Mutating a minibinder against YubB ferredoxin-like domain-containing protein

The target was YubB ferredoxin-like domain-containing protein.

Target sequence: MSFLYHYFDQSTGPFCNLSDLAPVDAERILEQIRLQSKGFASKRSLDYLEIRRSLELQAHELFIHKGGKPVRGLPHYMTLGSCPWLLDWYPNGRELQIALAEFDPNTISFTYGDLFPTMRYNDGKTYRGQIYTAGEIWDVIHKFGWPQEWNSNGDQGPERYIEVQIWDDRPLHKYRTDFLAESQHT

Starting binder: MSAGELTIAAIQLLMQIFPAAMMYGLEEELEDYFTDEQWEDIMQGETKEERRERMKEYYKEFIREFRESN

Predicted complex (target, then binder):
Amino acid sequence: MSFLYHYFDQSTGPFCNLSDLAPVDAERILEQIRLQSKGFASKRSLDYLEIRRSLELQAHELFIHKGGKPVRGLPHYMTLGSCPWLLDWYPNGRELQIALAEFDPNTISFTYGDLFPTMRYNDGKTYRGQIYTAGEIWDVIHKFGWPQEWNSNGDQGPERYIEVQIWDDRPLHKYRTDFLAESQHT
Amino acid sequence: MSAGELTIAAIQLLMQIFPAAMMYGLEEELEDYFTDEQWEDIMQGETKEERRERMKEYYKEFIREFRESN
């Protein structure tokens, strides 16, 4: 049985995509961070958010062209298979595991590697610029292997996991509700 | 947005942007996230993995301190 994994920090809760913020609110948040950070991120603009949104819109369109039926215009992110390296990036990291079978395959897409390097790198690899369907991803894995296995320490390139873009909130609702209930009792 | 909601959103912004940027960004793009002193320490790492590990620890410390100040 195949599983998808979501890595997040306890303080924010699961399945929060910053691209869902209005640009005005994102700019206010960045300005507040700059004013309070003692130099951390003081020179950063919204360019990462703009790049992120552009890549997500490209992925959405590519998925539709392959016959995908996304319900929402922006995704949430999971990995196909576990990736403990991602967990370690969060100070109070949490891992959610959801069976792949809980998702409608017409509402999820896959990239070989994180969406950012997949859509941004131009190094001749055939999986750059590609969004895969549930019907395609297993042949891709058969051909190229699992990045979690061949690149476990990151030395062989940016591919650390297979990313899953979740284009439907409905399967996620239970897990958000469970998290909120847990937070209120602690 | 209330002050508490802005703090949570700021943490969410940092936590969603920074891992992707730090994993896959150019080192010169990442320098602007750190103080000169932190960056000097980061660049003492001999490999990309060592440098990213040092970045990760500064990032986690910043998030912790930011959360505690708000």

All structures and binding effects below came from a model, and experiments might tell a different story.

1. The first step, p.Asp32Ser, left predicted affinity about level, so the starting binder stayed the reference, the best design so far. In binder helix 2, Asp32 had rested against target Lys43, whereas serine only grazed target Ser42 and Arg44. The lysine contact apparently counted for little.

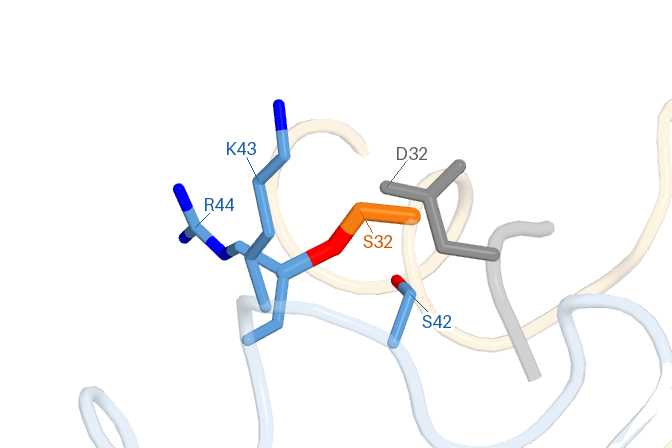
p.Asp32Ser beside target Ser42, Lys43 and Arg44, with the old side chain gray, the new one orange and target residues blue. In every panel, a dashed line is a polar contact in that particular model; the description keeps to bonds found in a majority of the models.

2. With p.Ala20His, predicted affinity rose, and this design became the reference. Alanine at this helix 1 position had made no lasting target contact. Histidine lay against target Tyr48 and Phe116 and hydrogen-bonded to the tyrosine, so its polar ring probably helped by reaching an aromatic surface that a methyl group could not.

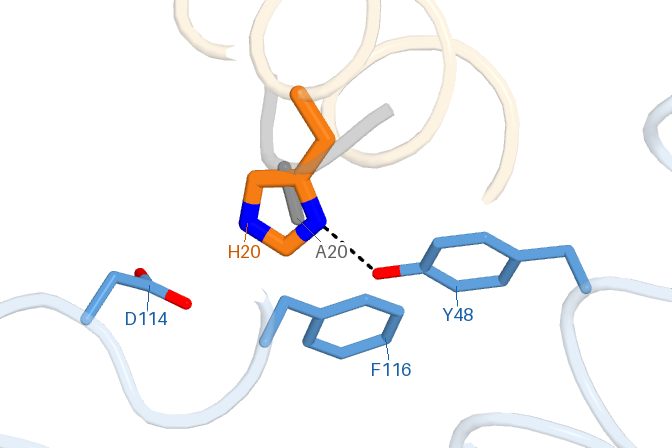
p.Ala20His with target Tyr48, Asp114 and Phe116.

3. The mutation p.Ile17Ser made little difference by the score and was not kept. In helix 1, isoleucine had touched target Ser45 and Tyr48, and serine retained only Tyr48. Tolerance of such a small, polar replacement suggested that hydrophobic bulk was not essential here.

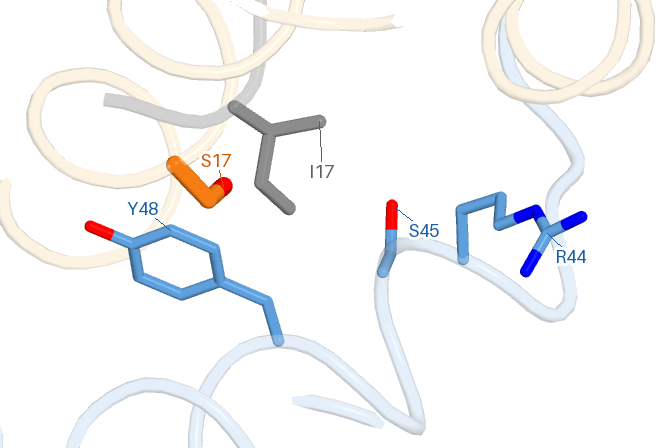
p.Ile17Ser near target Arg44, Ser45 and Tyr48.

4. Predicted binding was far stronger with p.Gln16Asp + p.Tyr33Phe, and both entered the reference. In helix 1, Gln16 had lain against target Leu18 and Tyr48; aspartate kept Tyr48 and formed a salt bridge with target Arg52. In helix 2, removing the hydroxyl from residue 33 preserved contact with target Phe40 but not Arg44. The new charge pair was a plausible contributor, though neither mutation was tested alone.

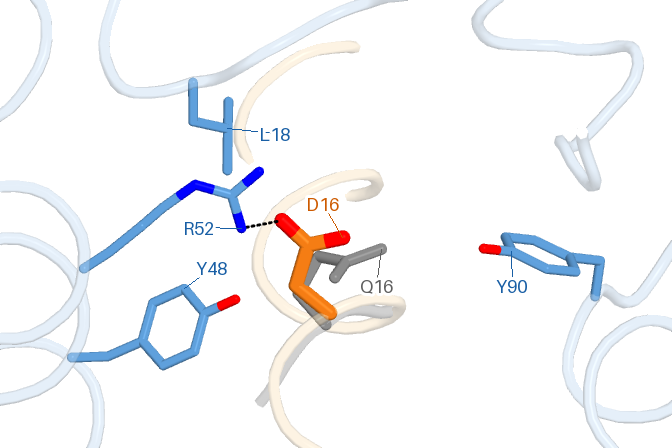
p.Gln16Asp among target Leu18, Tyr48, Arg52 and Tyr90.

5. After p.Met23Tyr + p.Lys60Val, predicted affinity fell sharply, and the reference stood. Met23 in helix 1 had touched target Trp85, Asp114 and Tyr161, while tyrosine settled against Trp85, Leu86 and Trp89. Lys60 in helix 4 had formed a salt bridge with target Asp88, hydrogen-bonded to its backbone and touched target Pro91. Short, uncharged valine did none of this. Either the lost polar bonds or the shifted packing could have been responsible.

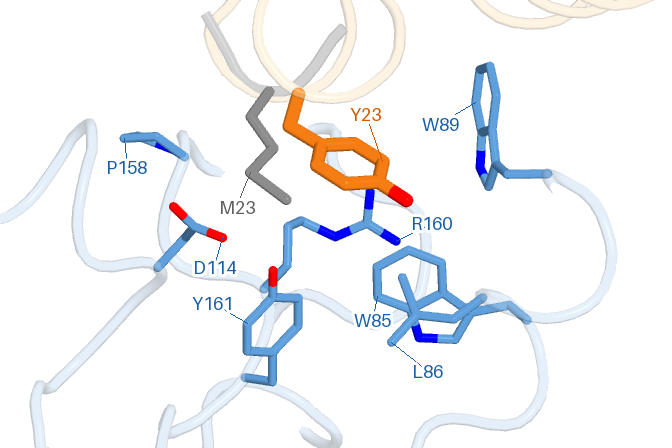
p.Met23Tyr with target Trp85, Leu86, Trp89, Asp114 and Tyr161.

6. By the model, p.Pro19Ile made the design more likely to bind, and it was carried forward. Proline had contacted target Trp85 and Trp89; isoleucine kept both and added Leu86 and Tyr90. The branched hydrocarbon probably filled this aromatic patch more fully, and replacing proline may also have steadied helix 1 by restoring a backbone hydrogen-bond donor.

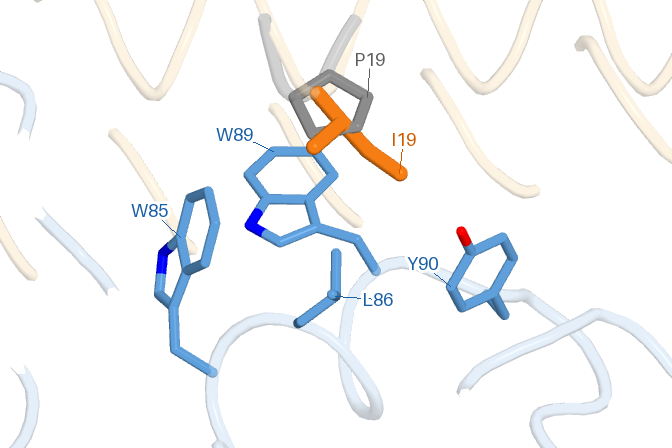
p.Pro19Ile beside target Trp85, Leu86, Trp89 and Tyr90.

7. Predicted binding was essentially unchanged by p.Leu26Tyr, which was set aside. Leucine in helix 2 had only brushed target Arg44, and tyrosine found no stable partner. A salt bridge from binder Glu29 to that arginine disappeared without evident cost.

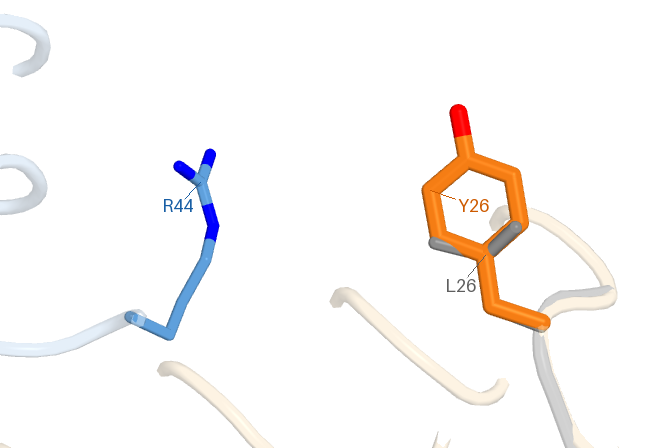
p.Leu26Tyr near target Arg44.

8. The p.Thr7Tyr design was inferior by the score and was dropped. In helix 1, threonine had hydrogen-bonded to target Gln32, whereas tyrosine leaned on target Gln32 and Gln36 without that bond. Among other shifts, binder Asp16 lost its hydrogen bond to target Tyr48 while binder His20 gained one. A small hydroxyl side chain seemed to suit these amides better than a bulky ring.

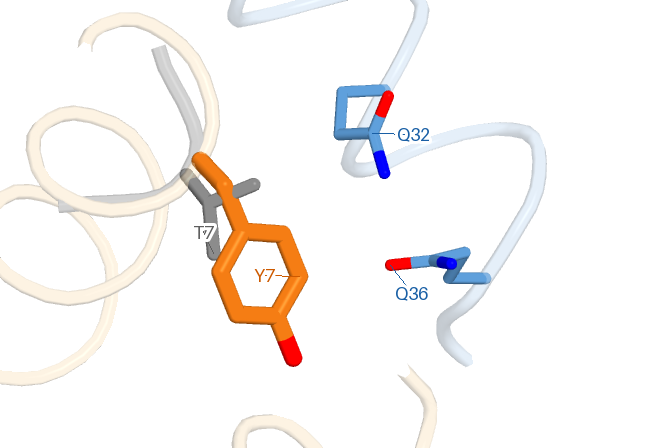
p.Thr7Tyr with target Gln32 and Gln36.

9. With p.Met1Leu, the design was about as likely to bind, by the model, and the reference held. The N-terminal methionine had reached target Leu21 and Asp25, and leucine reached only Asp25. Binder Ala9 picked up the Leu21 contact, perhaps compensating.

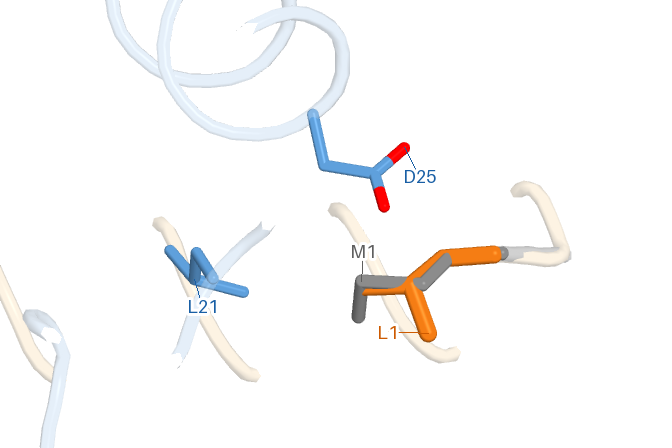
p.Met1Leu beside target Leu21 and Asp25.

10. The pair p.Leu30Trp + p.Phe66Thr gave weaker predicted binding and was not retained. Leu30 in helix 2 had sat against target Phe40, and Phe66 in helix 4 had covered target Gln32, Ile33 and Gln36. Neither replacement held a consistent contact. Tryptophan may have been too large to fit and threonine too short to reach, but their effects could not be separated.

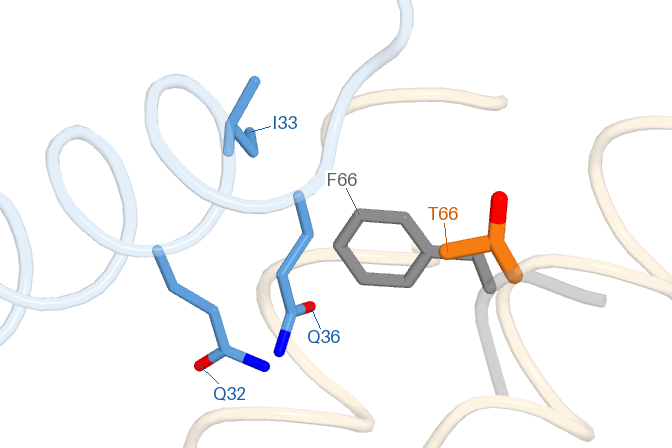
p.Phe66Thr with target Gln32, Ile33 and Gln36.

11. For p.Ile19Ser + p.Leu30Ile, predicted affinity fell, leaving the reference in place. Serine gave up the isoleucine's packing against target Trp85, Leu86, Trp89 and Tyr90, merely skimming Trp89, while binder residue 30 still met target Phe40. Read alongside step 6, this pointed to lost hydrophobic packing at position 19, although a cost from the altered branching at position 30 remained possible.

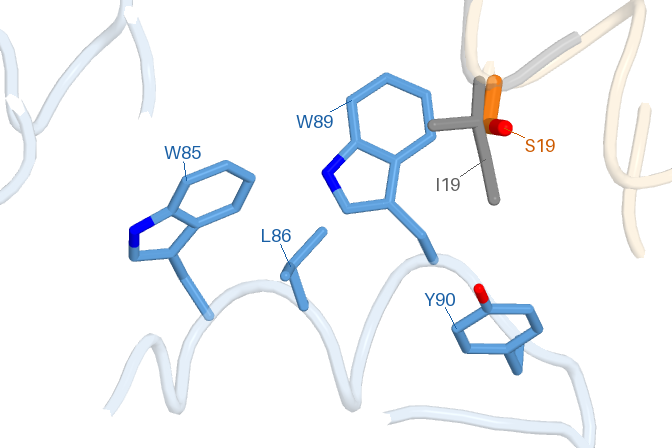
p.Ile19Ser among target Trp85, Leu86, Trp89 and Tyr90.

12. The charge reversal p.Arg67Glu came out about even by the score and was not adopted. Near the end of helix 4, arginine had rested on target Ser11, which glutamate scarcely reached. Arg67 had no salt bridge to the target in this reference, which might explain the indifference to charge.

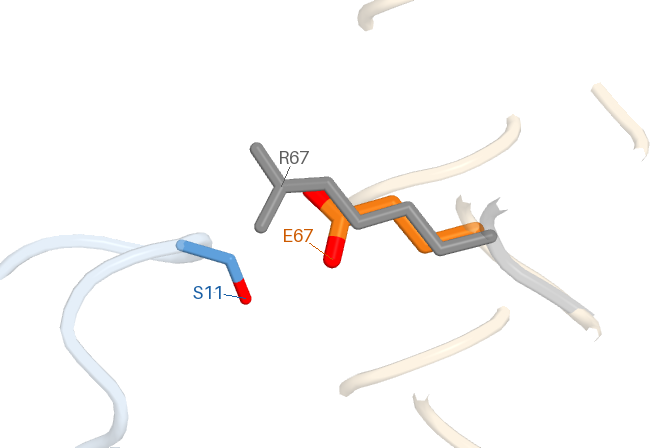
p.Arg67Glu near target Ser11.

13. Predicted affinity hardly moved with p.Asp16Gln + p.Ile17Leu, so the reference remained. Glutamine lost the salt bridge to target Arg52 and the hydrogen bond to target Tyr48, but stayed against that ring and bonded to target Tyr90. Leucine kept the isoleucine's contacts with target Ala41, Arg44 and Tyr48 and added Ser45. Either these gains offset the losses, or the salt bridge mattered less than step 4 had suggested.

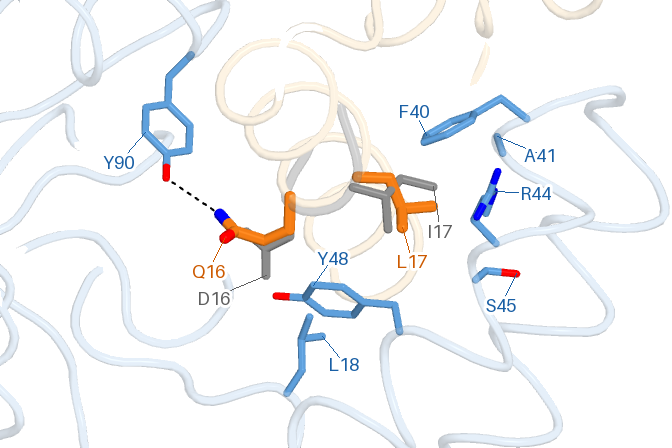
p.Asp16Gln + p.Ile17Leu with target Ala41, Arg44, Ser45, Tyr48 and Tyr90.

14. The combination p.Met15Phe + p.Asp16Leu was far less likely to bind, by the model, and was discarded. In helix 1, residue 15 exchanged target Asp9 for Trp89 while keeping Tyr90. Leu16 touched target Leu18 and Tyr48 but could not reproduce the aspartate's bonds to Tyr48 and Arg52. Unlike glutamine, it offered these polar groups no partner, a likely penalty, though the rigid ring at position 15 may also have hurt.

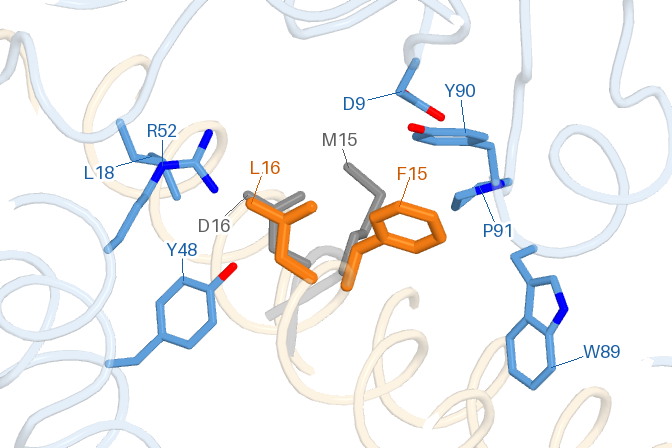
p.Met15Phe + p.Asp16Leu with target Asp9, Leu18, Tyr48, Arg52, Trp89 and Tyr90.

15. With p.Phe62Arg, predicted binding stayed much the same, and the reference was kept. Phenylalanine in helix 4 had touched target Ser37, while arginine made no persistent contact. That contact with a small loop residue appeared dispensable.

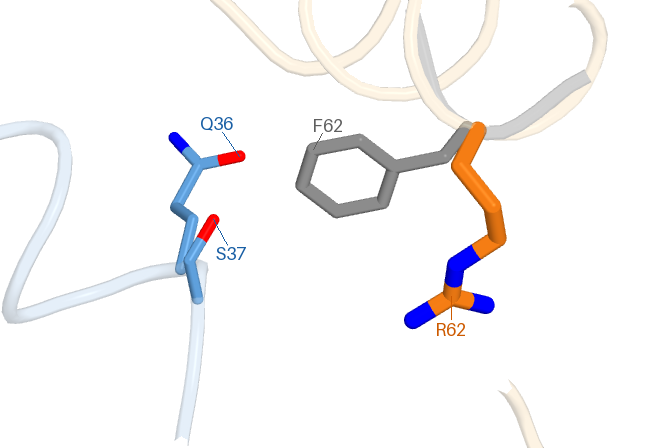
p.Phe62Arg beside target Gln36 and Ser37.

The best design was the reference from step 6, carrying p.Gln16Asp + p.Pro19Ile + p.Ala20His + p.Tyr33Phe. It was far superior to the start by the score, and its interface was predicted with confidence.

Final binder: MSAGELTIAAIQLLMDIFIHAMMYGLEEELEDFFTDEQWEDIMQGETKEERRERMKEYYKEFIREFRESN

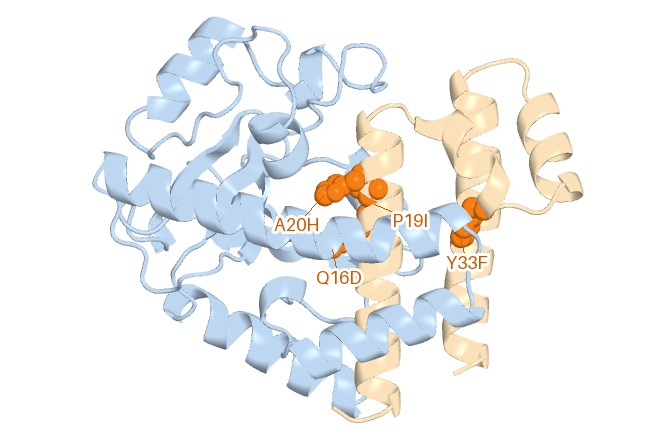
The whole final complex, with the target pale blue, the binder pale orange and side chains that differ from the start as orange spheres.

Overall, the predictions favored an interface centred on binder helix 1. It did best with a branched hydrophobic side chain at position 19 against target Trp85, Leu86, Trp89 and Tyr90, and histidine at 20 against target Tyr48, Asp114 and Phe116. Position 16 appeared to want a polar group, with aspartate pairing with target Arg52, though its gain came jointly with binder Phe33 and glutamine was tolerated alongside binder Leu17.

Around that core, the predictions favored keeping binder Thr7 for its hydrogen bond and, on evidence from paired mutations only, Met15, Met23, Leu30 and Phe66 for packing and Lys60 opposite target Asp88. The changes to avoid were tyrosine at 7 and, less certainly, aromatic rings at 15, 23 or 30, a nonpolar residue at 16, and short side chains at 19, 60 or 66. Binder positions 1, 17, 26, 32, 62 and 67 accepted the substitutions tried with no clear predicted gain or loss.